Scientist: How does a minibinder grip a surface where exposed hydrophobic side chains sit among amides and positive charges? That is the problem at this site on a bacterial XRE family transcriptional regulator.

The target is: MDFREYLKRKCREQNISLHRLAVRCDLNQIYFYQAVNKNKENPPPWVLRRAAPHLGVTYVELMIAAGHLTEDDLRDYTSHVPTPPASKEPERTREKVSV

The starting binder is: SEDEEVTEEDLQNIKDVHEYNKQVLANVKAEGPKVSADEREFARLFNEMFGGWEKASMAKLRVLKRAYRELAKVPTREEMLEVARKHHREYMAL

Modelled complex:
Amino acid sequence: MDFREYLKRKCREQNISLHRLAVRCDLNQIYFYQAVNKNKENPPPWVLRRAAPHLGVTYVELMIAAGHLTEDDLRDYTSHVPTPPASKEPERTREKVSV
Amino acid sequence: SEDEEVTEEDLQNIKDVHEYNKQVLANVKAEGPKVSADEREFARLFNEMFGGWEKASMAKLRVLKRAYRELAKVPTREEMLEVARKHHREYMAL
Repeated sequence: MDFREYLKRKCREQNISLHRLAVRCDLNQIYFYQAVNKNKENPPPWVLRRAAPHLGVTYVELMIAAGHLTEDDLRDYTSHVPTPPASKEPERTREKVSV
Repeated sequence: SEDEEVTEEDLQNIKDVHEYNKQVLANVKAEGPKVSADEREFARLFNEMFGGWEKASMAKLRVLKRAYRELAKVPTREEMLEVARKHHREYMAL
């Protein structure tokens, strides 16, 4: 899906215009208009970080929609990041405890 | 001073800023007194600058080119208004 169409849909779901989104993000509205509509690249991550809460999505969802991340990137990350261990803090009970 | 040539791309960007600001003006009229003073000021300044772009002299077009280029680089609304007021003064002095 084209990012501009995605953004338009999310704005519609939140009942806000693109202009109001810029205002709520405390962004220069000309800067934001150009970042969304004129630039060949989709808006940078810092703009997306400001916009995501006002669109009712997570930052990562918006990053994927804008093409800065892919679902494969998330899958790759989750496959390489081990499940957090219960604790890495030193424990008083170690293998010296009798079985 | 930098006398940059105003290109066809620059003219298109100037036109696009004007077309965008027409939507802001329409919103200001529709919402009336609920619109912030800053948003009302922005819409007025930009209409007075960009609204005449089709008949603007080359000197005025250079001001508009610098204005939209600076606006593309300043992310905050406070900076936006400062840049708008600066270039509005330059534009109106011509």

Colleague: It has to cover the greasy patches while giving the polar groups partners. Every structure and outcome here is a computer prediction of binding, with nothing measured.

Scientist: What about V to M at position 24, in the binder's first helix, with F to V at position 42, in its second?

Colleague: Predicted affinity is about the same, so neither is kept. Methionine retains valine's contact with target H19 and reaches target Q29, while V42 gives up the ring's contact with target I30 and only grazes Q29. The effects could be small or could cancel.

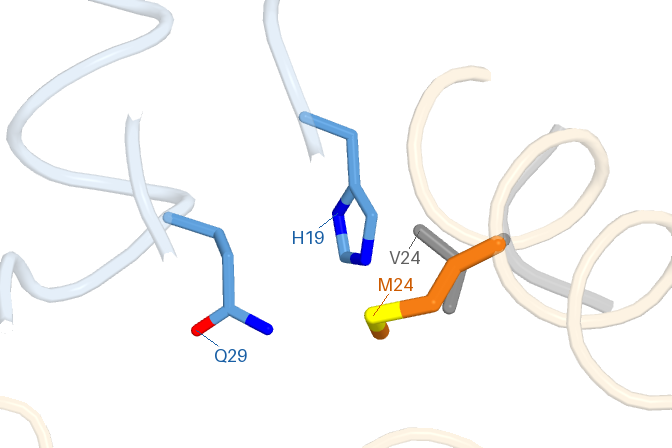
V to M at position 24 beside target H19 and Q29, with the old side chain gray, the new orange and target residues blue. These views use one predicted model apiece and draw its polar contacts as dashes; the text follows the consensus of the predictions, so the two can differ.

Scientist: And A to V at position 72, in the third helix?

Colleague: Predicted affinity is higher, and V72 carries forward. Alanine only brushes target Y31 and Q34, whereas valine rests against Q34. Its extra methyl groups probably fill a gap.

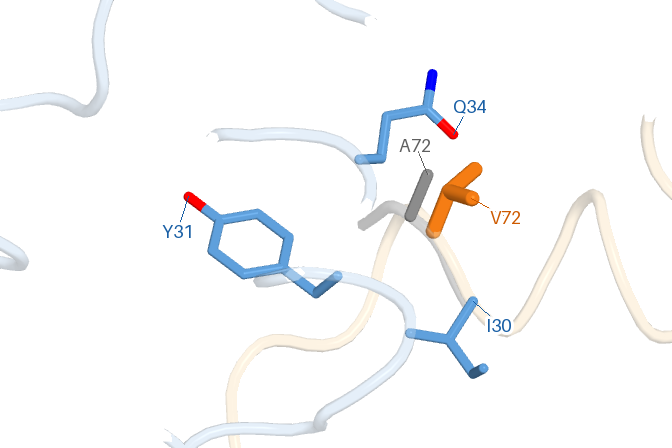
A to V at position 72, with target I30, Y31 and Q34.

Scientist: What does E to Q at position 39 do in the second helix?

Colleague: It is predicted to diminish binding greatly, and is dropped. Glutamate forms a salt bridge with target R20 and a hydrogen bond with target H19. Neutral glutamine loses these and bonds to target Q29 instead. Binder R77 also loses its hold on target V23, L27 and Q29, though it gains a salt bridge with D26. Glutamate and glutamine are similar in size, so charge is the likely cause.

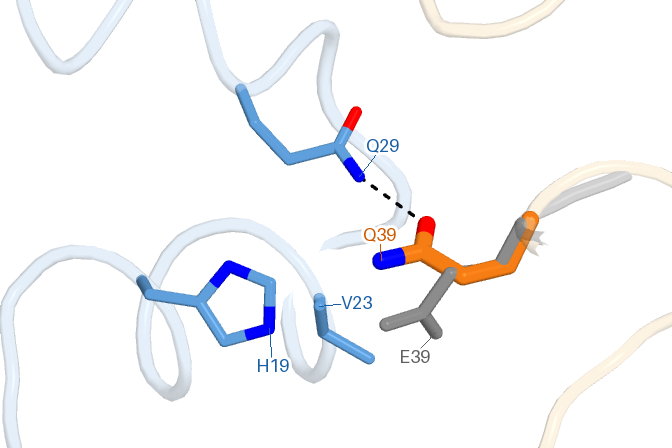
E to Q at position 39 near target H19, V23 and Q29, with the old binder overlaid on the new pose.

Scientist: How about M to G at position 80, in the fourth helix?

Colleague: That is predicted to boost binding, so G80 joins V72. Methionine lies against target N28 and Q29, while glycine hardly reaches N28, so local contacts don't explain the gain. Removing bulk may let the interface resettle. Binder N27 gains a hydrogen bond to target S17, and binder Y20 shifts its bond to the backbone of target H19. Binder E39 meets target V23 but loses its H19 bond, and binder F42 leaves target I30.

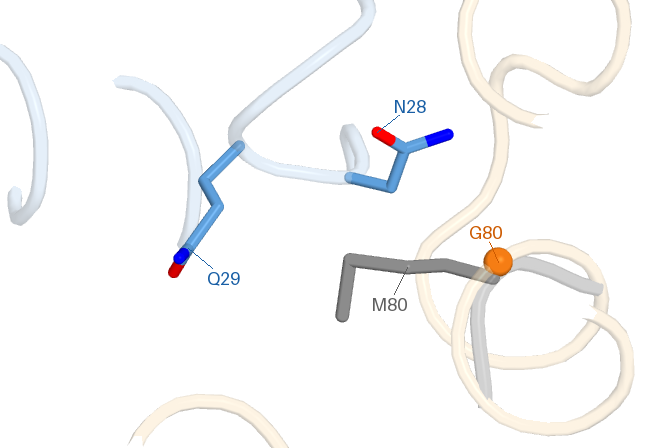
M to G at position 80, with target N28 and Q29.

Scientist: And V to M at position 72?

Colleague: Predicted affinity is lower than for the best design so far, so valine stays. Methionine touches more, adding target I30 and Y31 to Q34. Perhaps this spot suits a compact side chain, and a long, flexible one costs too much to hold still.

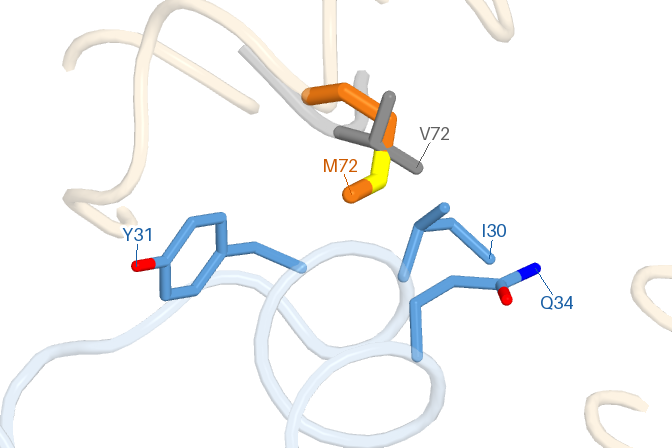
V to M at position 72, with target I30, Y31 and Q34.

Scientist: What happens with V to L at position 24?

Colleague: This mutant has lower predicted affinity and is set aside. Leucine keeps target H19 and adds Q29, but so does methionine in the earlier, neutral pair, so that reach is no explanation. The cost may lie elsewhere: binder N27 loses its bond to target S17, and binder F42 and F46 lose touch with target N28 and Q29, respectively.

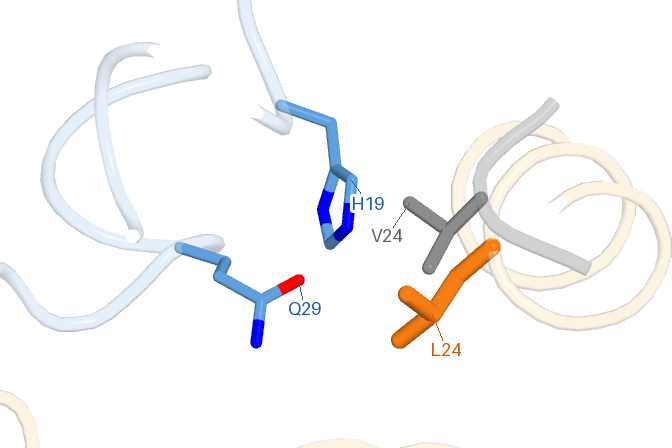
V to L at position 24, with target H19 and Q29.

Scientist: What of T to S at position 76, in the loop before the fourth helix?

Colleague: Predicted binding holds steady, and threonine stays. Both residues merely skim the target loop around D26 and N28, so the methyl group seems to matter little.

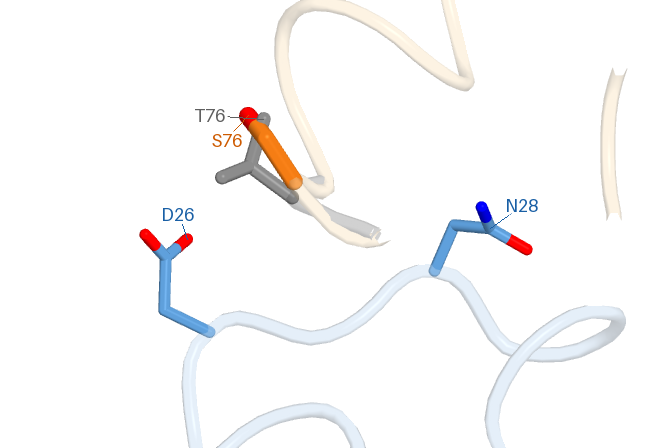
T to S at position 76, with target D26 and N28.

Scientist: And E to Y at position 39?

Colleague: Tyrosine is predicted to diminish binding, so glutamate remains. It keeps contact with target V23, reaches Q29 and bonds to the backbone of target L27, but gives up H19 and the R20 salt bridge. Hydrogen bonds from binder Y20 and N27 also disappear. As with glutamine, new contacts apparently cannot replace the charge.

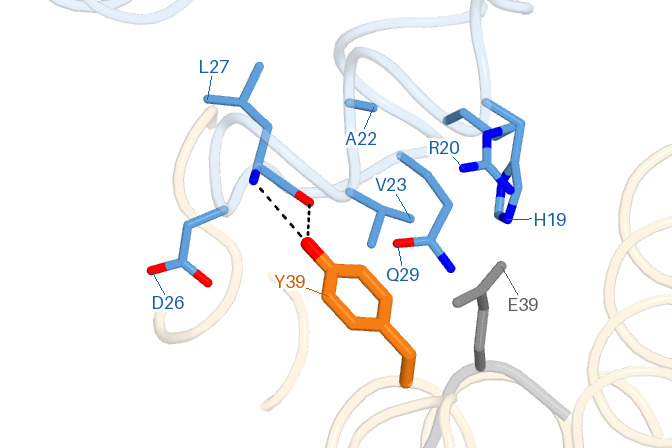
E to Y at position 39, with target residues including H19, R20, V23, L27 and Q29.

Scientist: How does V to I at position 17 fare, in the first helix?

Colleague: Predicted affinity is essentially unchanged, and valine stays. Either branched side chain offers target I30 a hydrophobic partner.

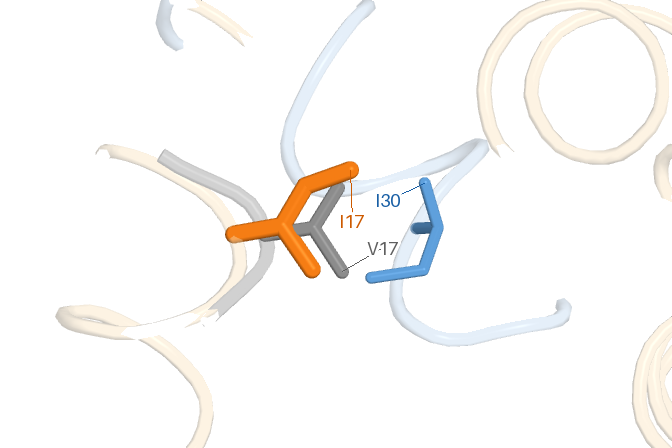
V to I at position 17, with target I30.

Scientist: What about N to E at position 27, in the first helix, with F to L at position 46, in the second?

Colleague: Together they give higher predicted affinity, and both carry forward. Glutamate keeps asparagine's hydrogen bond to target S17, and leucine covers target Q29 and I30 as phenylalanine does. Binder E39 also regains its bond to target H19. A charged acceptor may suit the serine, or leucine may fit more easily, but neither substitution can be credited alone.

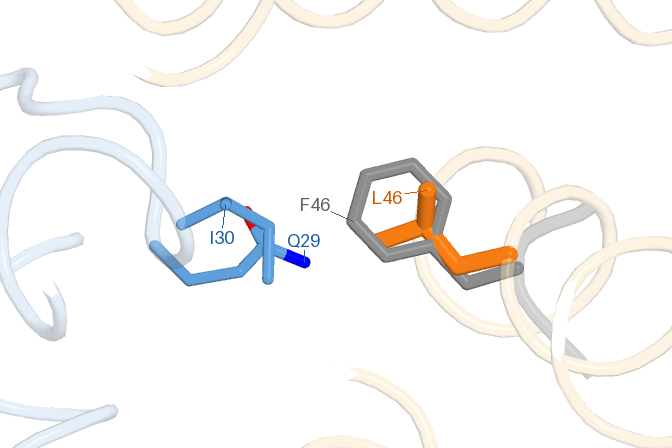
F to L at position 46, with target Q29 and I30.

Scientist: And V to I at position 28, in the first helix, with P to T at loop position 75?

Colleague: There is no appreciable change in predicted binding, so neither is kept. Position 28 goes from grazing target H19 to no lasting contact. Threonine, like proline, leans on target Y31 and W46 and preserves the backbone hydrogen bond with target N28.

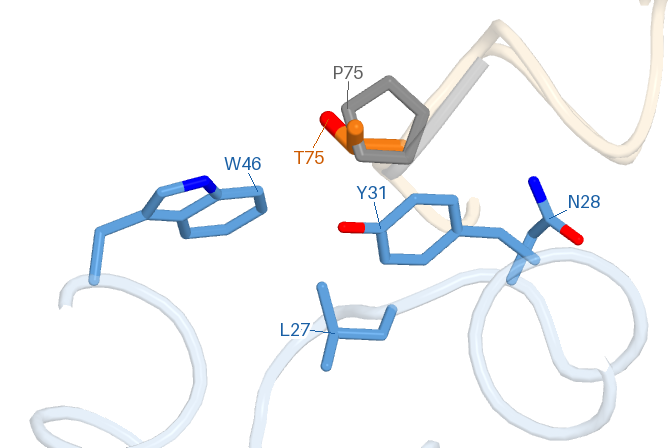
P to T at position 75, with target L27, N28, Y31 and W46.

Scientist: What if P to Q at position 75 comes with R to Q at position 77, in the fourth helix?

Colleague: Predicted affinity stays level, and the best design so far stands. Q75 keeps proline's contacts. Q77 still lies against target V23 and D26, but lacks arginine's hydrogen bonds to target D26, L27 and Q29, which suggests those bonds are dispensable here.

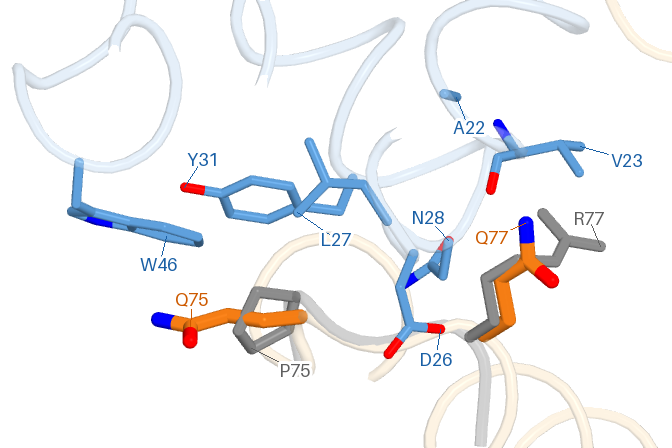
R to Q at position 77 and P to Q at position 75, with target residues including V23, D26, N28 and W46.

Scientist: And T to D at position 7, in a loop near the binder's N terminus?

Colleague: The prediction is much the same, so it is not adopted. Neither residue makes a stable contact with the target.

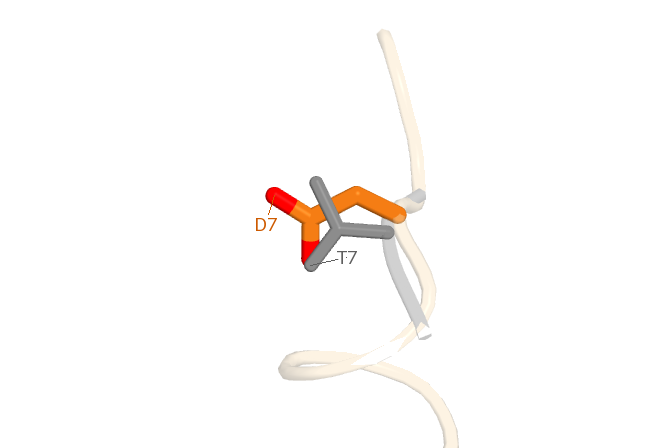
T to D at position 7, with no target residue close enough to draw.

Scientist: How about V to L at loop position 35, with Y to R at position 68, in the third helix?

Colleague: This mutant is predicted to bind about equally well and is not kept. Position 35 loses only a glancing touch on target R20. Arginine, like tyrosine, can donate a hydrogen bond, and it maintains the link to target Q34.

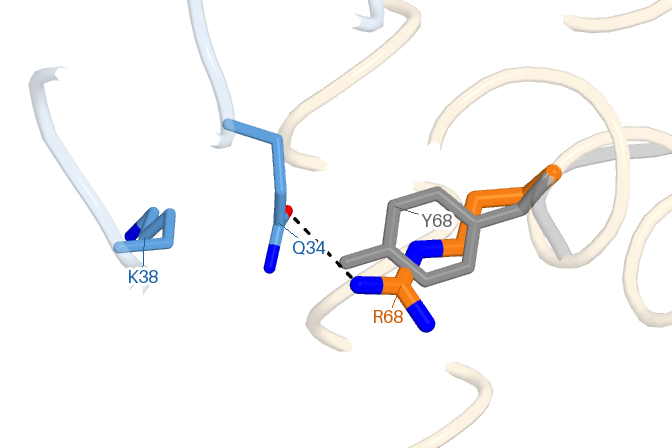
Y to R at position 68, with target Q34 and K38.

Scientist: What does F to T at position 42 do?

Colleague: It leaves predicted affinity about where it is, and phenylalanine stays. The ring sits against target N28 and Q29, while threonine scarcely meets Q29. A new hydrogen bond from binder N21 to Q29 may compensate, or the ring may simply contribute little.

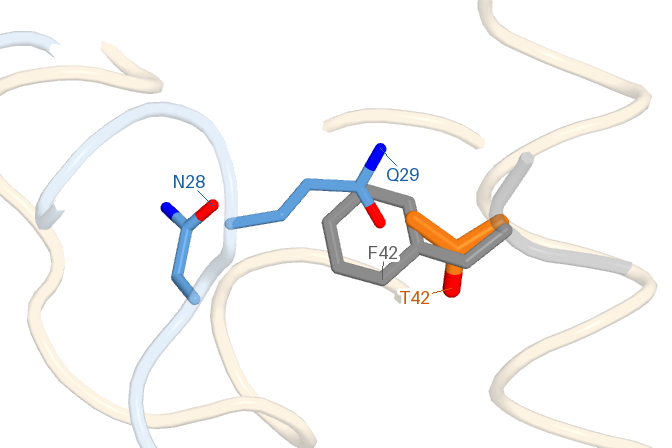
F to T at position 42, with target N28 and Q29.

Scientist: And P to T at position 75 by itself?

Colleague: Predicted binding is similar, so proline remains. The contacts with target Y31 and W46 persist, as does the bond to target N28, which involves only backbone atoms.

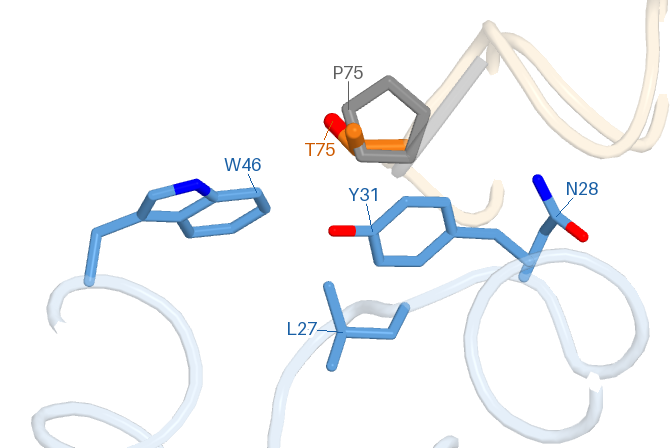
P to T at position 75, beside target L27, N28, Y31 and W46.

Scientist: What about N to E at position 13, in the first helix?

Colleague: Predicted affinity hardly moves, and asparagine stays. A hydrogen bond to target K38 becomes a salt bridge. Binder D16 already pairs with that lysine, so another charge may add little.

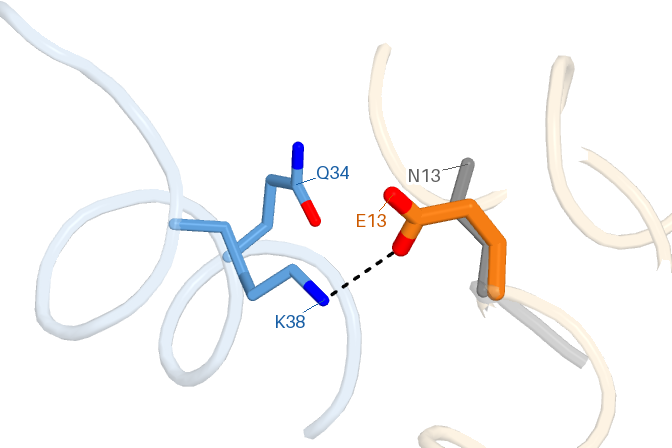
N to E at position 13, with target Q34 and K38.

Scientist: Which design is best overall?

Colleague: The one carrying E27, L46, V72 and G80, whose predicted affinity is far higher than the starting binder's. Its sequence is: SEDEEVTEEDLQNIKDVHEYNKQVLAEVKAEGPKVSADEREFARLLNEMFGGWEKASMAKLRVLKRAYRELVKVPTREEGLEVARKHHREYMAL

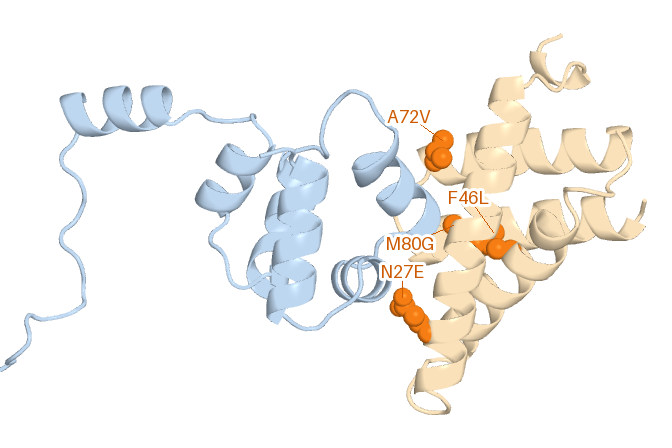
The final complex, with the target pale blue, the binder pale orange and side chains that differ from the start as orange spheres.

Scientist: So what does this target want from a binder?

Colleague: The predictions most clearly favor glutamate at binder position 39, facing target R20 and H19. They also favor compact valine at 72 against target Q34, glycine over methionine at 80, and, as a pair, E27 beside target S17 with L46 over target Q29 and I30.

Around these, binder V17, Y20 and L71 supply hydrophobic cover, binder N13 and D16 meet target K38, and the binder's backbone at 71, 74 and 75 holds target N28. Positions 13, 17, 42, 75 and 76 tolerate the alternatives tried, as do 68 and 77 within paired substitutions. The predictions argue against leucine at 24, methionine at 72 and, above all, losing the negative charge at 39, even when the replacement makes new contacts.